Side-chain swaps in a minibinder against a SnoaL-like domain protein

The target is a SnoaL-like domain-containing protein from Actinomycetes: MQLWELVARERIRDTLALYNWSGDAGRLEDLTQSFCPDGILEIRGTATATGRAAIAEFLGGVTPAPPAVTAQPQVKRIVRHTLTNVRFTELTPQRAQVSSYFTVFTEVGLDHYGRYRDVFAPVDEAWLIAHRFVSTDWAAPNSTMAPPSSVS

The starting minibinder, 65 residues long: RSSLSPEELRRFLRDLPRAANLADPEERRRAYARLREIARRAGPEMERIYATARIRLVYAQLRRR

Here is the predicted structure of the unmutated complex.
Amino acid sequence: MQLWELVARERIRDTLALYNWSGDAGRLEDLTQSFCPDGILEIRGTATATGRAAIAEFLGGVTPAPPAVTAQPQVKRIVRHTLTNVRFTELTPQRAQVSSYFTVFTEVGLDHYGRYRDVFAPVDEAWLIAHRFVSTDWAAPNSTMAPPSSVS
Amino acid sequence: RSSLSPEELRRFLRDLPRAANLADPEERRRAYARLREIARRAGPEMERIYATARIRLVYAQLRRR
Repeated sequence: MQLWELVARERIRDTLALYNWSGDAGRLEDLTQSFCPDGILEIRGTATATGRAAIAEFLGGVTPAPPAVTAQPQVKRIVRHTLTNVRFTELTPQRAQVSSYFTVFTEVGLDHYGRYRDVFAPVDEAWLIAHRFVSTDWAAPNSTMAPPSSVS
Repeated sequence: RSSLSPEELRRFLRDLPRAANLADPEERRRAYARLREIARRAGPEMERIYATARIRLVYAQLRRR
């Protein structure tokens, strides 16, 4: 393994952490910095958003509802994405393919889990997400955020 | 598009954030199960609306901390 490969791997790991630390804190502008400017977030069975602005709008946009109903949660909201089994399936000076498991804990405990299939590209001194494909494999019956159907 | 009537859609969009604010996990599970069934019967577009709305509600609640 060459030195540039070690550096790329560590920068990719930091970007993976940036995405989830930012998202779990609700800091959506910070989350979008984990993507290339034209990066794609694709969530199986839900949506595809291209570019940082579209990603921020998808995650943080307004769903029509009375404001008073959405203003105060009765329970403290907690989200923790943990990544495991981070595997570099391709690494060249121009791109990387990276797969991982995500496991989401919320205030209900184990909420849902699935897989990221990522393409990274170098941008200046960073490696950023060019394409993230999200597949949810399982969700608890009381999950707070998993989609109702992740298949077909 | 959606097979929900305008009244049914308004009720769905009202009831979803109410379900998200339920503190009791079992009550929340039952409320989400009812909404999911409505979205599933209405078709893939309503299922995507349902999934998107839940994600957005969580991020909105996290931002308010």

All structures and binding outcomes here are computer predictions, not measurements.

The first design makes the swap N21D in binder helix 1, where the asparagine grazes target V69, T70 and Q72 to Q74. The modelled interface deteriorates, so the starting sequence remains the parent. The aspartate makes similarly faint contacts, and binder P17 loses its packing on target V69. A charge may sit poorly beside this loop.

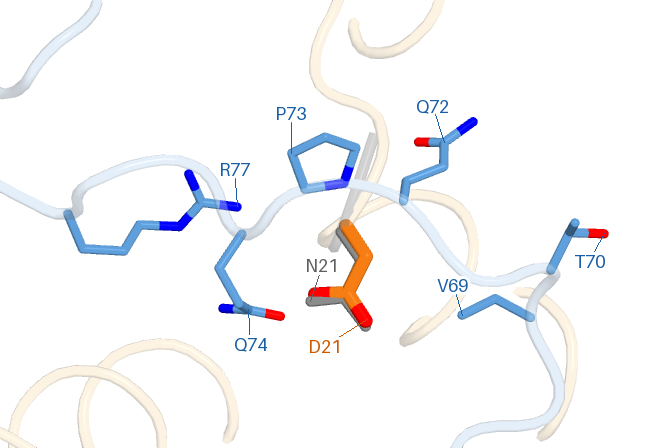
N21D near target V69, Q72, Q74 and R77, with the old side chain gray, the new one orange and target residues blue. In every panel, a dashed line is a polar contact in that particular model; the discussion ignores those that don't recur across predictions.

Next is V58F in binder helix 3, where the valine rests against target R77, T144 and M145. The swap is predicted to boost binding, and this design becomes the parent. Phenylalanine keeps those partners and reaches target V79, probably filling space that valine leaves empty. Elsewhere, binder L13 gains packing on target P64 and binder R36 hydrogen-bonds to the backbone of target P148, though binder R28 now lies near the similarly charged target R77.

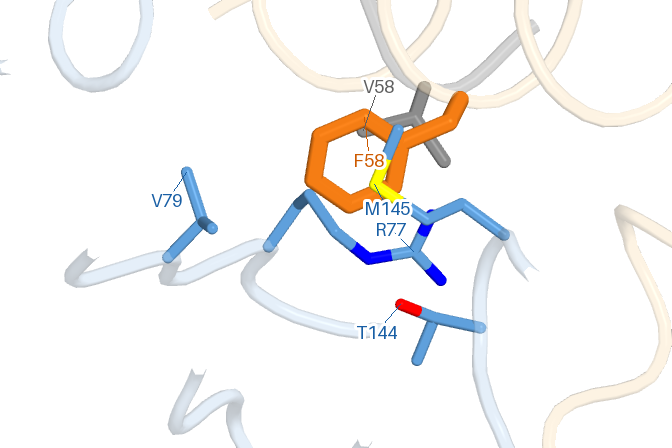
V58F among target R77, V79, T144 and M145.

S3G changes a binder loop serine with no lasting target contact. Predicted binding is about the same, and the parent stays. Glycine finds no partner either, which likely explains the indifference.

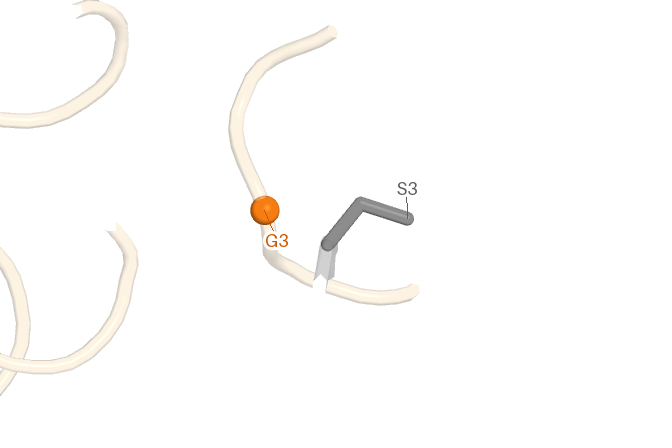
S3G, with no target residue near enough to show.

L22I alters another binder loop residue that does not engage the target. The modelled interface holds steady, and the swap is not kept. Isoleucine also stays clear, so its different branching probably has nothing to act on.

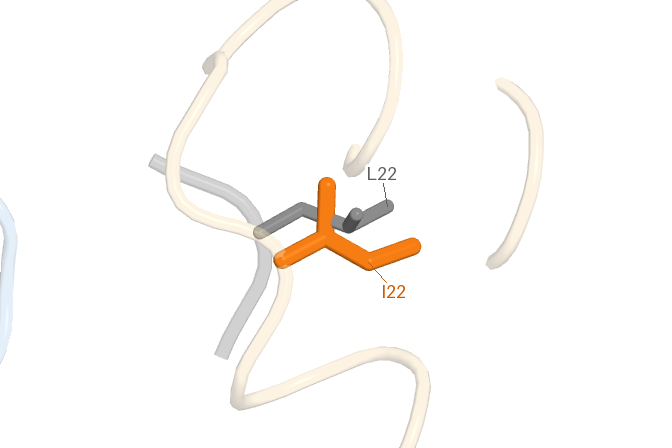
L22I, with no target residue within drawing range.

R29A and R36Q come together in binder helix 2. R29 lies against target P141 and N142, while R36 packs against target P148 and hydrogen-bonds to its backbone. The modelled interface improves, and both swaps enter the parent. A29 still touches N142, and Q36 keeps the backbone bond. Binder E26 gains a hydrogen bond to target N142, and binder L57 meets target T63. Less bulk or positive charge may let the helix settle better, but neither swap can be credited alone.

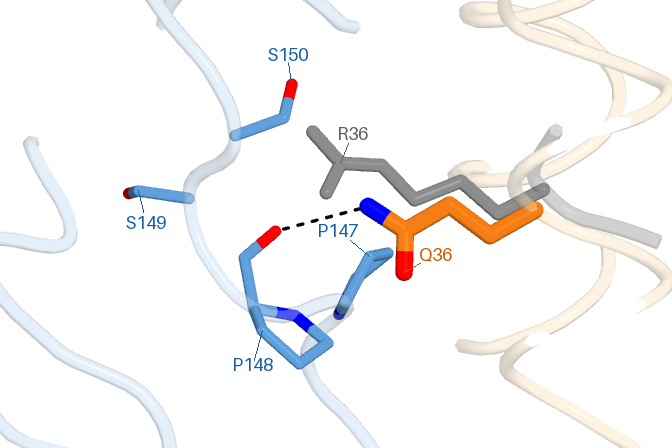
R36Q beside target P147, P148, S149 and S150.

The next design combines P25A, R56H and R64I. Binder P25 sits on target V108, R56 bonds to the backbone of target E57 and F58, and R64 skims target T70, A71 and P73. Predicted binding diminishes, so the parent stands. H56 keeps those bonds and I64 gains packing along target P73 to K76, but A25 only brushes V108, and binder L13, Q36 and A51 lose contacts. The new grip may come at the expense of the fit elsewhere.

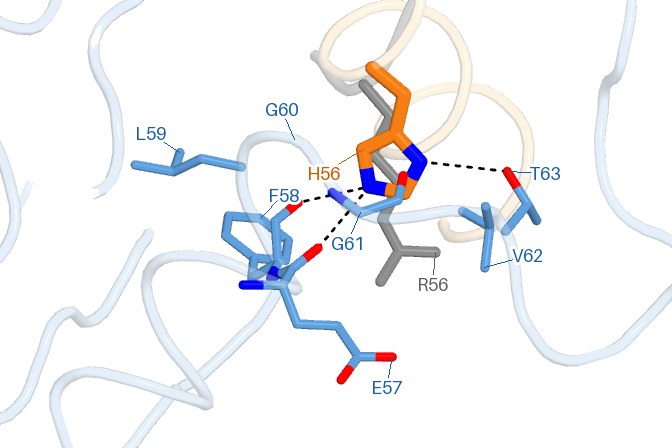
R56H against the target stretch from E57 to T63.

A29R and Q36R restore the binder arginines facing target N142 and P148, while I49E changes a position with no steady partner. The modelled interface deteriorates, and the design is dropped. R29 regains target P141 and E49 makes no lasting contact, but the bond from binder E26 to target N142 disappears. That fits the earlier gain from removing the arginines, although I49E may contribute.

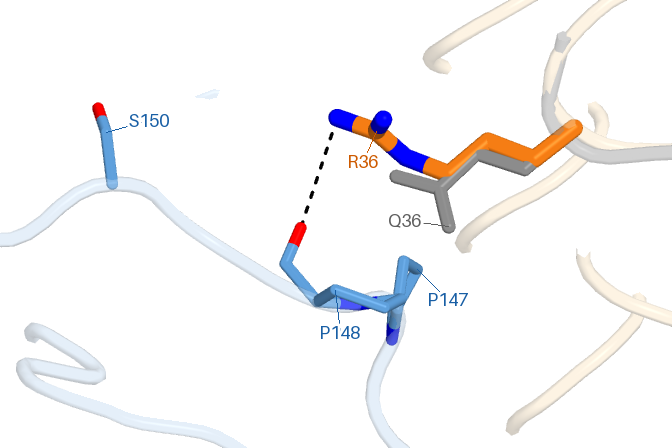
Q36R beside target P147, P148 and S150.

N21D is now paired with L57N. Binder N21 lightly touches target A71 to P73, and L57 leans on target T63. The pair is predicted to diminish binding and is not kept. Neither new side chain holds a contact, and binder L13, E26 and Q36 lose interactions too. Giving up leucine's nonpolar packing plausibly hurts, but N21D is already unfavorable alone in the starting design.

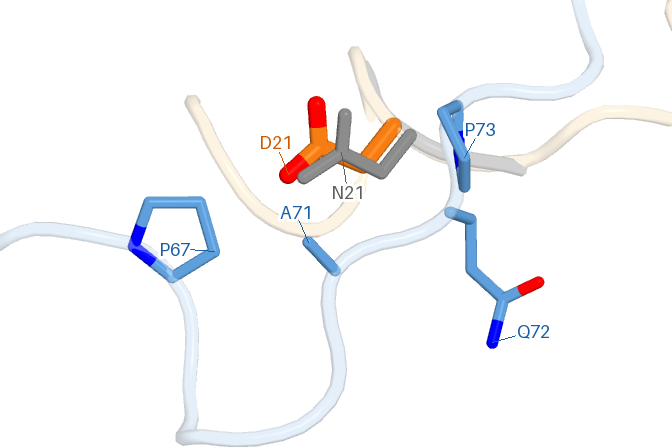
N21D with target P67, A71, Q72 and P73.

P17A and R34A change binder residues without stable contacts, while R56K replaces the arginine bonded to the backbone of target E57 and F58. Predicted binding hardly moves, and the parent stays. Lysine loses those bonds but packs against target F58 and T63, while A17 grazes target A65 and P67. The bonds appear dispensable, at least in this combination.

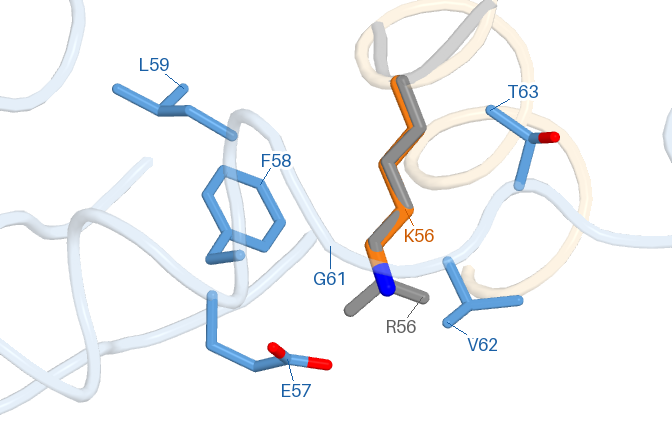
R56K near target E57, F58, G61 and T63.

A29H enlarges the binder alanine on target N142, and R63I replaces an arginine lying across target G26 and L28. The modelled interface deteriorates sharply, and neither swap is kept. H29 bonds to the backbone of target P141, but binder E26 loses its bond to N142 and binder L57 leaves target T63. I63 abandons G26 and L28, only skimming target Q72 and P73. Crowding at 29 and lost reach at 63 could both matter.

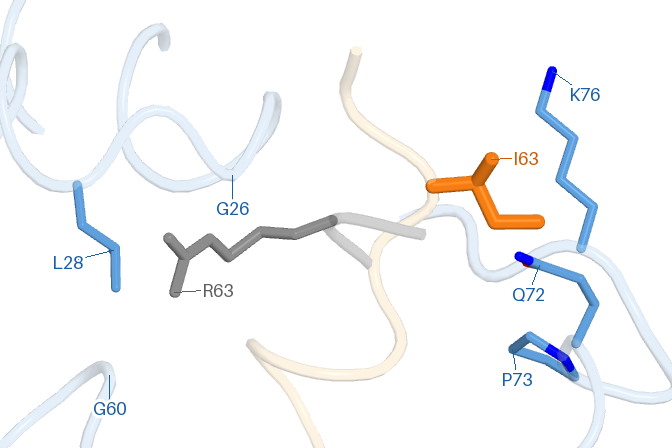
R63I with target G26, L28, Q72 and P73.

Another design joins R28M, R48Y and R56K. These binder arginines sit, respectively, near target R77, against target T46 and on the backbone of target E57 and F58. Predicted binding falls steeply, leaving the parent in place. The binder cannot be placed reliably, so there are no contacts to explain the result. The earlier tolerance of R56K casts suspicion on the other swaps or on the combination.

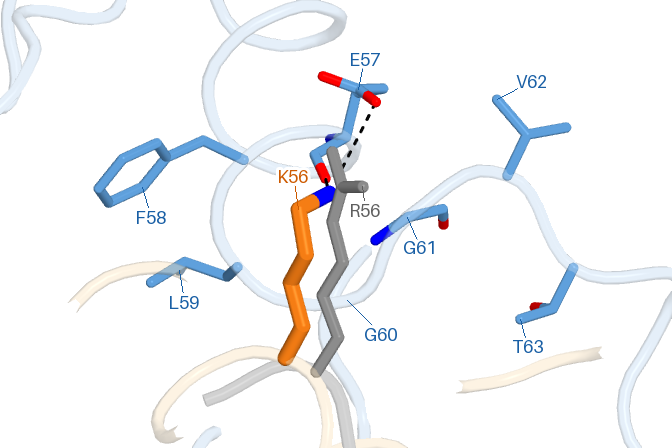
R56K alongside target residues E57 to T63.

P17A, A20S and N21Q all fall in binder helix 1. Of the old residues, only N21 reaches the target, brushing A71 to P73. Together they are predicted to boost binding, and this becomes the parent. A17 and S20 have no steady partners, Q21 grazes target A68 and Q72, and binder I55 gains packing on target L59. A subtle shift in seating is possible, but the local contacts do not explain the gain.

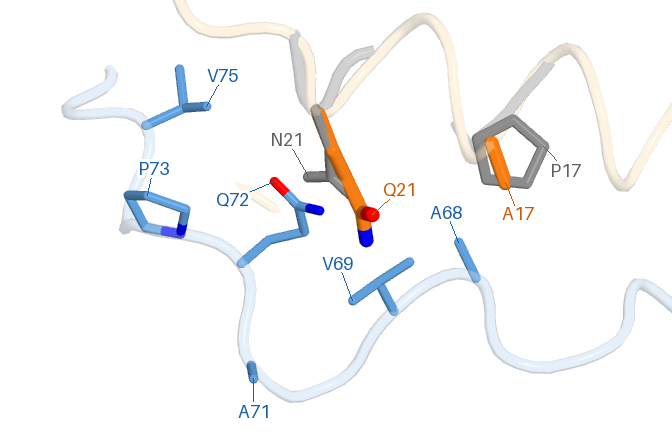
N21Q and P17A near target A68, A71, Q72 and P73.

L13I, R14Y and E26A follow. Binder L13 and R14 rest on target P64 and P66, respectively, and E26 hydrogen-bonds to target N142. The modelled interface deteriorates, so the parent is retained. Y14 still covers P66, but I13 makes only faint contact, A26 cannot form the bond, and binder P25 leaves target V108. A new salt bridge from binder R63 to target E29 apparently does not compensate.

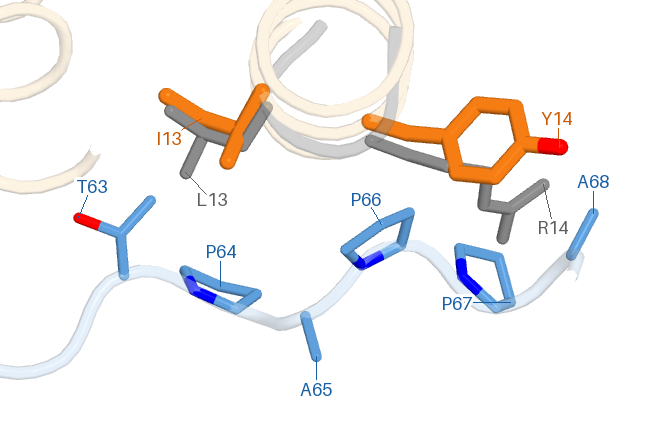
R14Y and L13I along target T63 to A68.

R14F alone replaces the binder arginine on target P66. Predicted binding is essentially unchanged, and the parent keeps R14. Phenylalanine covers the same proline, suggesting that the aromatic swap is not the main problem in the previous design.

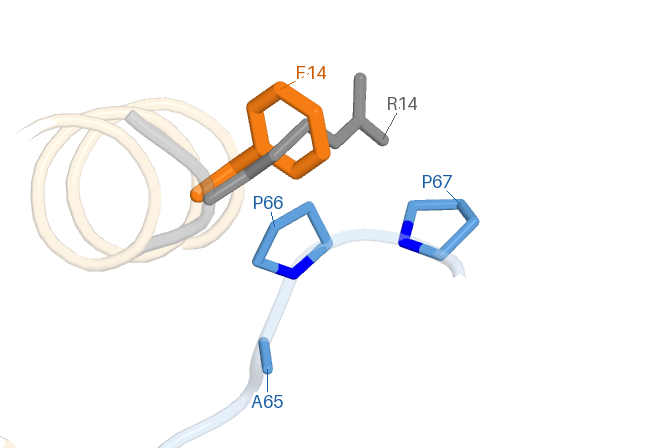
R14F beside target A65, P66 and P67.

Y50L removes a binder helix 3 ring that lies against target P147. This is predicted to diminish binding, so the tyrosine stays. Leucine holds no contact, and despite gains elsewhere, binder Q36 loses its bond to target P148 and binder I55 leaves target L59. Aromatic rings stack well on proline, and leucine probably lacks the reach and flat face.

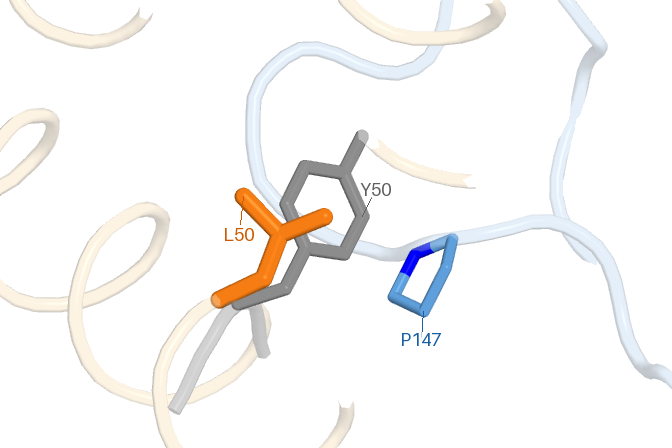
Y50L next to target P147.

R10V and R63K change binder arginines that graze target P66 and lie on target G26 and L28, respectively. The modelled interface deteriorates, and both swaps are discarded. V10 has no lasting contact, yet K63 keeps its partners and binder L62 gains target A25, so the contacts offer no clear reason.

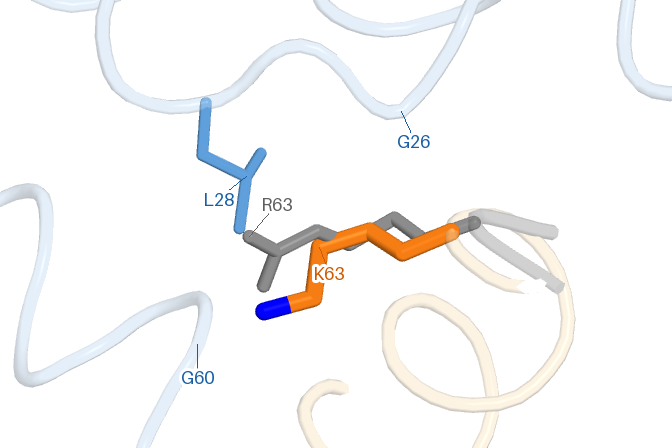
R63K with target G26, L28 and G60.

The best design carries P17A, A20S, N21Q, R29A, R36Q and V58F, and is predicted to bind far better than the start: RSSLSPEELRRFLRDLARASQLADPEERARAYARLQEIARRAGPEMERIYATARIRLFYAQLRRR

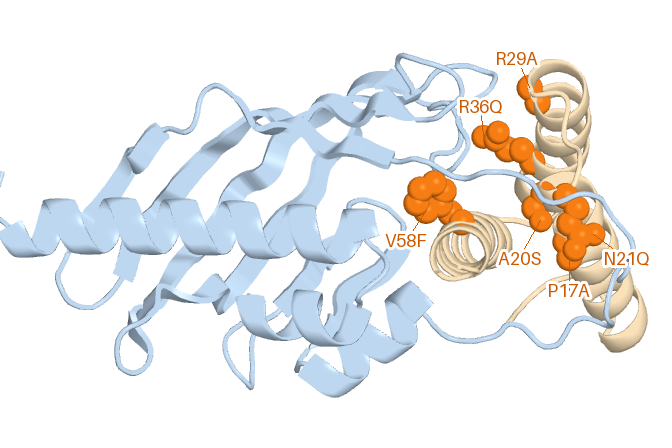
The final complex, with the target pale blue, the binder pale orange and side chains that differ from the start as orange spheres.

The predictions favor an interface carried by binder helix 3, with large nonpolar or aromatic side chains at its center. The clearest evidence is for phenylalanine at binder 58, against target R77, V79, T144 and M145, and for tyrosine at 50, on target P147. Binder I55, Y59 and L62 add packing, while R54 and Q61 hydrogen-bond to the target S143 backbone and to target R77, though none of these is varied. Binder position 56 tolerates lysine in one combination, whereas both designs that replace R63 fare worse, each alongside another swap.

Around that core, the predictions favor a small residue at binder 29 together with glutamine at 36, and glutamate at 26 to bond with target N142. In helix 1 they favor keeping L13 on target P64 and taking A17, S20 and Q21 as a set, while position 14 accepts arginine or phenylalanine. They argue against aspartate at binder 21, leucine at 50 and, less certainly, bulk at 29.